Scientist: The target is 5-hydroxyisourate hydrolase from Eurotiomycetes: MASPITCHVLNTLSGTPAAGLKATLTLLSTSTSLPTNVSFHAVTNEDGRVKGWDSPTDTTLTELMDKFTAGERIPWSIKFDVGRWYEEKGVECFWPEVEVKFYVKKGERHYHVPVLVGPWTYTTYRGS

The starting nanobody, numbered sequentially, is: QVQLQESGGGLVQPGGSLRLSCAASGGTGITLWMSWVRQAPGEGREWVSSIDVGSGRTFYADSVKGRFTIARDNVKNTLYLLMDSLKSDDTAVYYCAKIDFLEDGDLSLHWGQGTQVTVSS

Structure prediction before any mutation:
Amino acid sequence: MASPITCHVLNTLSGTPAAGLKATLTLLSTSTSLPTNVSFHAVTNEDGRVKGWDSPTDTTLTELMDKFTAGERIPWSIKFDVGRWYEEKGVECFWPEVEVKFYVKKGERHYHVPVLVGPWTYTTYRGS
Amino acid sequence: QVQLQESGGGLVQPGGSLRLSCAASGGTGITLWMSWVRQAPGEGREWVSSIDVGSGRTFYADSVKGRFTIARDNVKNTLYLLMDSLKSDDTAVYYCAKIDFLEDGDLSLHWGQGTQVTVSS
Repeated sequence: MASPITCHVLNTLSGTPAAGLKATLTLLSTSTSLPTNVSFHAVTNEDGRVKGWDSPTDTTLTELMDKFTAGERIPWSIKFDVGRWYEEKGVECFWPEVEVKFYVKKGERHYHVPVLVGPWTYTTYRGS
Repeated sequence: QVQLQESGGGLVQPGGSLRLSCAASGGTGITLWMSWVRQAPGEGREWVSSIDVGSGRTFYADSVKGRFTIARDNVKNTLYLLMDSLKSDDTAVYYCAKIDFLEDGDLSLHWGQGTQVTVSS
């Protein structure tokens, strides 16, 4: 079962996947009908991908997204712990973390967040 | 299918020069980054140099700064590494790596098979 929100992170320094990178997906909405500051956690796999998220509660990411009003755009973020990730490799990184914010709409099938990380630059794009 | 073919390696004396080439073919994505990474016998992979294809900005490992130059010929779709003032520590297999942004919104990573550089006195 594919998660409705995925990401793919590549390390431009080494030309390799950014494997073992901690990622936090956070609902940023202030809507009164939704929990505030709900976060999901993951670690990128050997391909540098997050294909699913760990929920701190019994509510899945899909179930939470089903509570949105149709047509409403809800802000989310994915925060990547790149500074520590590079530091553990002996590489000084200018970024303590990289946070990508994006809107999610109810009814869209999937969101993909591709990110290139490096000690001096990072780049992201709207995926699918 | 993206294919990367490195060439230009060989045996050279300390202080000598070589130019490596990496010819890229195939694929339908937009090239975002290209890199040179090397691996000496019995060691892990070591990043050498990268180019951000969009901006043209280049990056170098401290161990090669001032001696190596990365460049890309967009017309030939070929990445180069000009290596000057070679040292015995530069002996390694040199790999070309390429990061593309695909039409489906994903990233792809591709590596070549490598070319051997040997610096021997």

Colleague: Every structure here is predicted, and every binding outcome is inferred from those models rather than measured.

Scientist: The first candidate is p.Ala97Val + p.Leu107Phe, in the binder's CDR3. Ala97 grazes target Gly15, while Leu107 rests against target Leu10, Pro114 and Leu116 and hydrogen-bonds through its backbone to His8. What happens?

Colleague: It comes out ahead in the prediction and becomes the best design so far. Val97 settles against target Gly15. Phe107 loses the His8 bond but adds target Val115 and Tyr125, and binder Asp104's backbone bonds to target Ser128. Neither swap can take the credit yet.

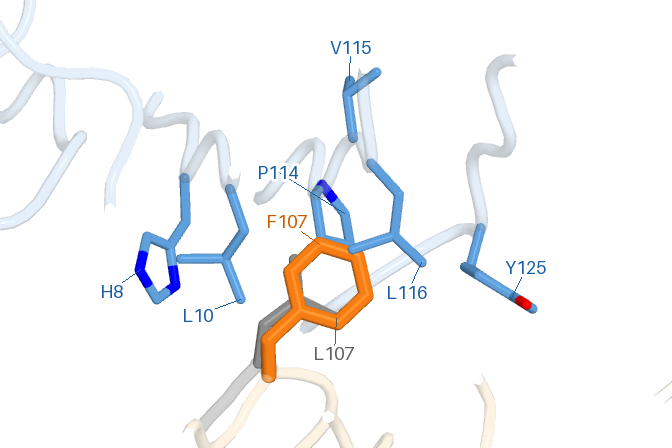
The p.Leu107Phe swap, old side chain gray and new orange, with target residues including Leu10, Pro114 and Tyr125 in blue. Only one of the repeated predictions is pictured each time, with dashes for its possible hydrogen bonds; the description keeps to bonds found in a majority of the models.

Scientist: What about p.Phe107Leu, reversing the swap on that hydrophobic patch?

Colleague: Predicted binding is improved, making this the best design so far. Leu107 keeps target Leu10, Pro114 and Leu116, while the Val115, Tyr125 and Ser128 contacts go, so fit may matter more than reach. Only Val97 now differs from the start, which isolates it as beneficial.

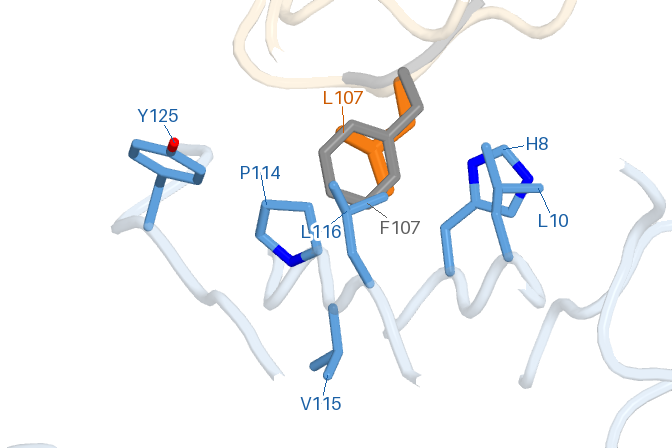
The p.Phe107Leu swap beside target Leu10, Pro114 and Leu116.

Scientist: Binder Trp33, in CDR1, touches target Thr12, and Leu107 covers the Leu10 patch. How does p.Trp33Tyr + p.Leu107Tyr fare?

Colleague: It scores far below the best design so far. The model cannot place the binder reliably, so contacts cannot tell us which tyrosine is responsible.

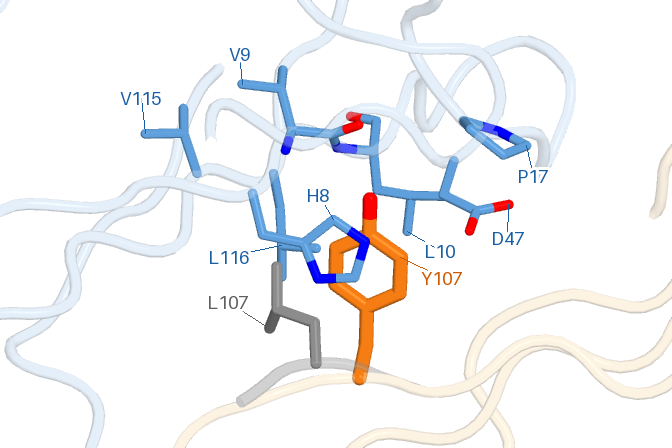
The p.Leu107Tyr swap with target His8, Leu10 and Leu116.

Scientist: And p.Val97Ala + p.Leu102Glu? Binder Val97 now only brushes target Gly15, and Leu102 has no lasting contact.

Colleague: The predicted effect is strongly negative. Neither new residue holds a target contact. Losing the helpful valine probably contributes, though the added charge may matter too.

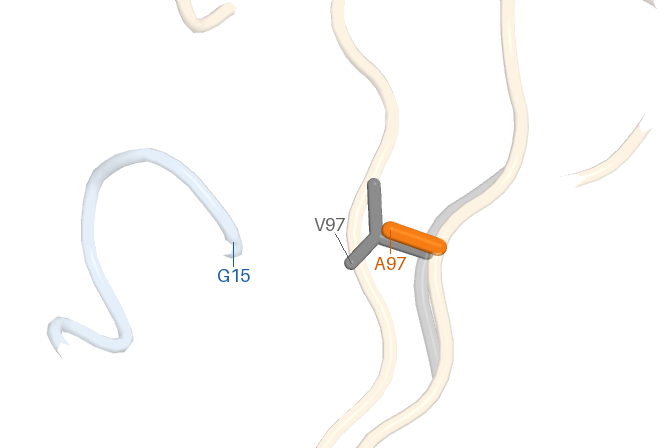
The p.Val97Ala swap near target Gly15.

Scientist: In CDR3, Ser108 skims target Leu10. What does p.Ser108Val do?

Colleague: It is predicted to diminish binding sharply. Valine also just skims Leu10, and binder Leu107 gains target Val115, so the contacts leave the drop unexplained.

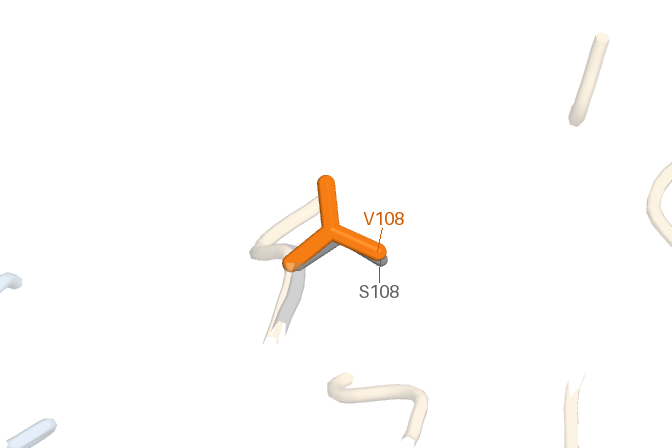
The p.Ser108Val swap, with no target residue close enough to draw.

Scientist: Take p.Gly105Leu + p.Asp106Gln. Binder Gly105 lightly touches target His112, Pro114 and Gly127. Asp106 hydrogen-bonds to target His8 and His112 and forms a salt bridge with Arg49.

Colleague: That candidate comes out far behind in the prediction. Leu105 lies against target Gly127 and Ser128, and both new residues bond to Ser128's backbone. The aspartate's network disappears, a plausible cost since neutral glutamine cannot form a salt bridge, but losing glycine's flexibility could also hurt.

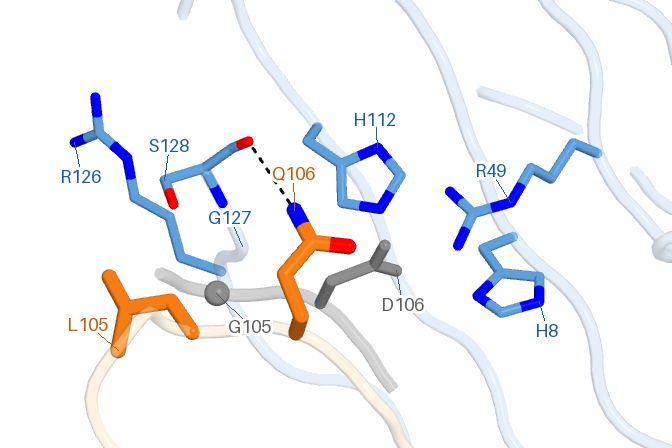
The p.Gly105Leu + p.Asp106Gln swaps with target His8, Arg49, His112 and Ser128.

Scientist: Binder Leu109 lies along target Gly15, Thr16 and Pro17. What comes of p.Leu109Arg?

Colleague: Predicted binding is greatly reduced, and no dependable binding arrangement emerges. That stretch probably suits a nonpolar side chain better than a long, charged one.

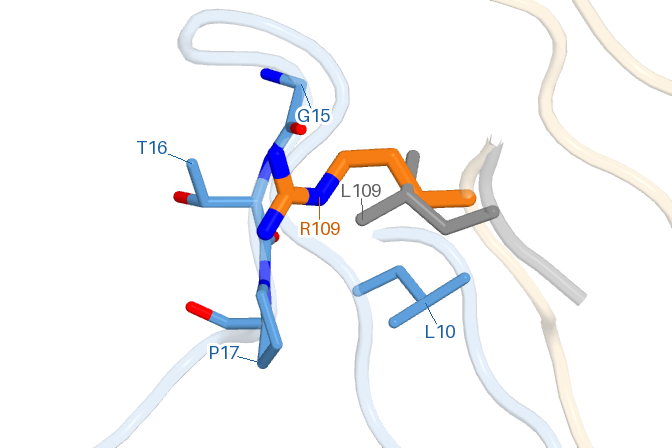
The p.Leu109Arg swap, laid onto the earlier design's pose, beside target Gly15, Thr16 and Pro17.

Scientist: How about p.Trp33Leu alone, at the binder's contact with target Thr12?

Colleague: It scores far below the best design so far. Leucine still reaches Thr12, so that contact alone does not explain the difference. Perhaps tryptophan's broad ring supports the surrounding loops.

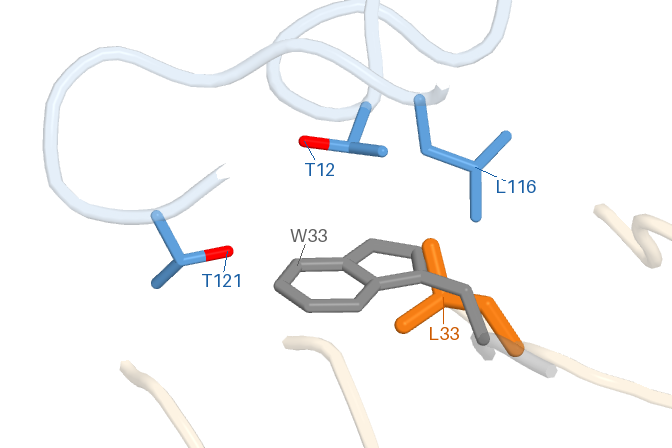
The p.Trp33Leu swap near target Thr12, Leu116 and Thr121.

Scientist: Next is p.Leu107Met + p.Ser108Ile, where the leucine covers target Leu10, Pro114 and Leu116, and the serine grazes Leu10.

Colleague: The predicted effect is negative, and large. Met107 adds target His8 and Val115, while Ile108 holds no contact. Both candidates with a branched hydrophobic residue at 108 fare poorly, hinting that the loop prefers serine, although methionine may share the blame.

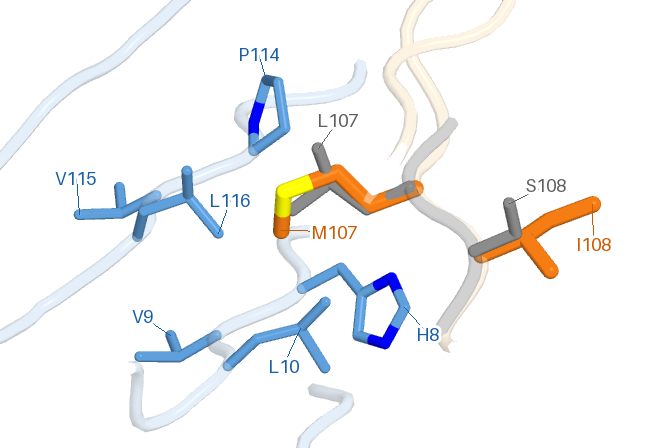
The p.Leu107Met + p.Ser108Ile swaps with target His8, Leu10 and Val115.

Scientist: What of p.Trp33Ile + p.Asp104Ser? The tryptophan meets target Thr12, and the aspartate just reaches target Gly127.

Colleague: It falls far behind in the prediction, with the binder's placement uncertain. Losing tryptophan may be enough, given the leucine result, but the swaps are not separated.

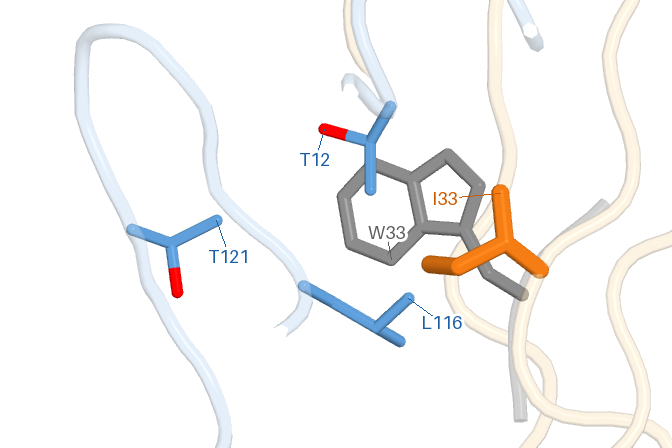
The p.Trp33Ile swap with target Thr12, Leu116 and Thr121.

Scientist: Suppose p.Leu107Val shortens the side chain on target Leu10, Pro114 and Leu116?

Colleague: Predicted binding is essentially unchanged, and Leu107 stays. Valine keeps those partners, touches target His8 and bonds to it through its own backbone. The patch seems to accept either compact aliphatic residue.

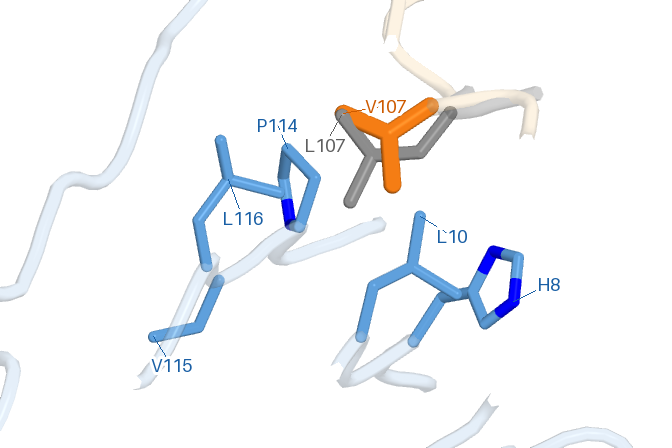
The p.Leu107Val swap beside target His8, Leu10, Pro114 and Leu116.

Scientist: And p.Trp33Ser, putting a small polar residue where the ring meets target Thr12?

Colleague: This is predicted to diminish binding greatly. Ser33 loses Thr12 and only brushes target Leu116. Binder Phe59 loses target Thr121, though binder Val97 and Phe101 gain contact with target Gly15 and Gly127, respectively. The missing ring again seems the likely cause.

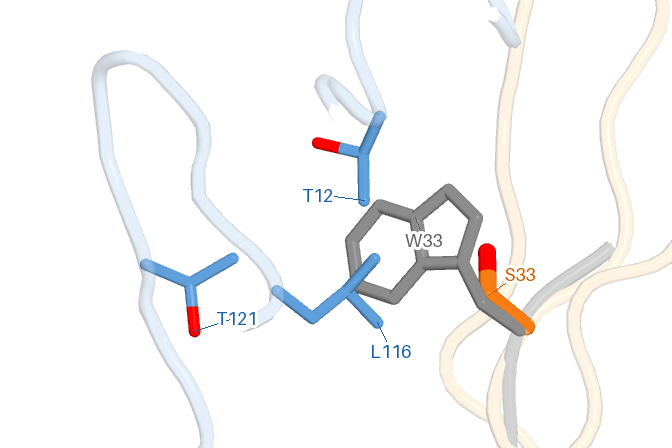
The p.Trp33Ser swap near target Thr12, Leu116 and Thr121.

Scientist: Consider p.Gly105Asp + p.Leu107Phe. The glycine skims target His112, Pro114 and Gly127, and the leucine occupies the Leu10 patch.

Colleague: It scores far below the best design so far. Asp105 touches target Gly127 and hydrogen-bonds to Ser128, while Phe107 again adds target Val115 and Tyr125. Phenylalanine already trails leucine here, and replacing glycine may also strain the loop.

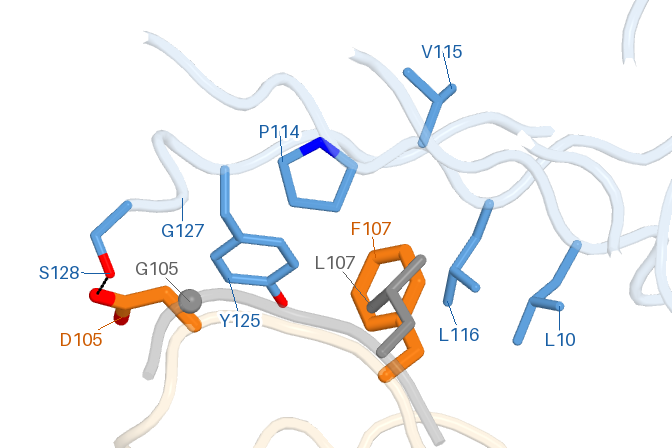
The p.Gly105Asp + p.Leu107Phe swaps with target Leu10, Tyr125, Gly127 and Ser128.

Scientist: In CDR3, Ile99 nestles among target Leu10, Thr12 and Leu116. What does p.Ile99Leu give?

Colleague: Predicted binding is much reduced, with no trustworthy pose. The two residues are the same size, so isoleucine's branching close to the backbone may be what fits.

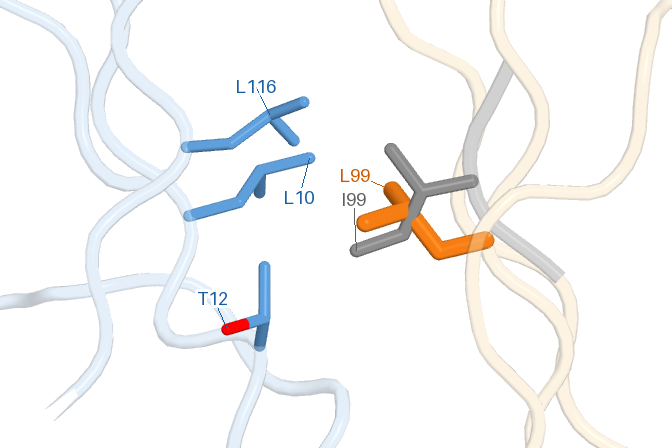
The p.Ile99Leu swap with target Leu10, Thr12 and Leu116.

Scientist: How does p.Trp33Lys + p.Leu107His do, changing the residues on target Thr12 and the Leu10 patch?

Colleague: It comes out far behind in the prediction, and the model settles on no convincing placement. Polar side chains plausibly suit these packing positions poorly, though neither swap is isolated.

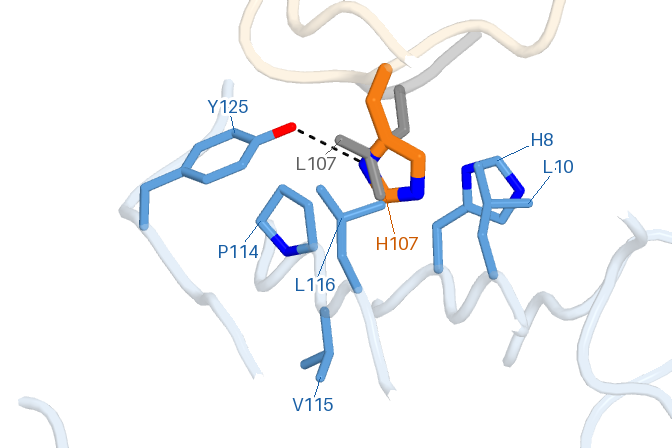
The p.Leu107His swap with target Leu10, Pro114 and Leu116.

Scientist: Binder Phe101 leans on target Tyr125. What happens with p.Phe101Val?

Colleague: It scores about level with the best design so far, so Phe101 stays. Valine still meets Tyr125. Binder Leu32 loses that tyrosine, but binder Leu107 now touches it and Gly105's backbone bonds to it, while binder Trp33 gains target Thr121. These shifts may offset the lost ring.

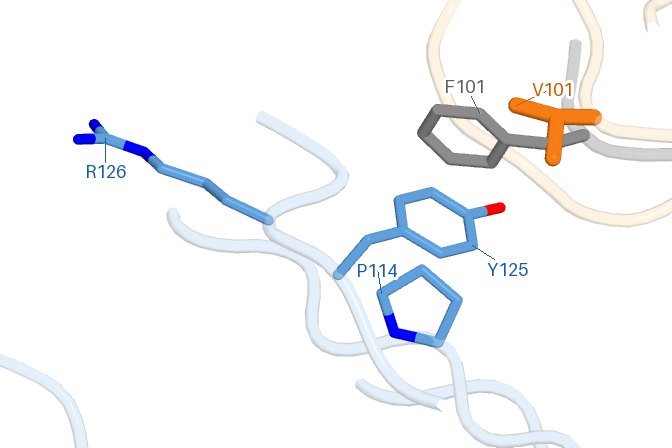
The p.Phe101Val swap beside target Pro114, Tyr125 and Arg126.

Scientist: Which design is best overall?

Colleague: The one carrying only p.Ala97Val. It scores far above the start, with a confidently predicted interface, although valine's slight contact with target Gly15 hardly explains the gain. Its sequence is: QVQLQESGGGLVQPGGSLRLSCAASGGTGITLWMSWVRQAPGEGREWVSSIDVGSGRTFYADSVKGRFTIARDNVKNTLYLLMDSLKSDDTAVYYCVKIDFLEDGDLSLHWGQGTQVTVSS

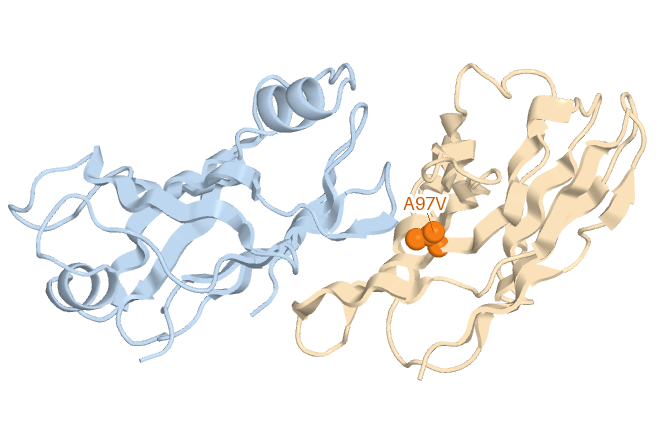
The final complex, target pale blue and binder pale orange, with the p.Ala97Val side chain as orange spheres.

Scientist: So what does this target want from a binder?

Colleague: The predictions favor closely fitted aliphatic residues over target Leu10, Pro114 and Leu116: isoleucine at binder position 99, and leucine or valine at 107. They also favor binder Val97, Trp33 against target Thr12, Leu109 along target Gly15 to Pro17, and probably Asp106 facing target His8, Arg49 and His112. Binder position 101 accepts phenylalanine or valine against target Tyr125. Binder Leu32, Trp47, Phe59 and Trp111 complete the modelled interface, but no swap tests them.

The predictions argue against replacing Trp33, enlarging 107, or putting arginine at 109 or a branched hydrophobic residue at 108. Keeping Gly105 looks prudent, though that rests on paired swaps. Extra contacts alone do not reliably improve predicted binding.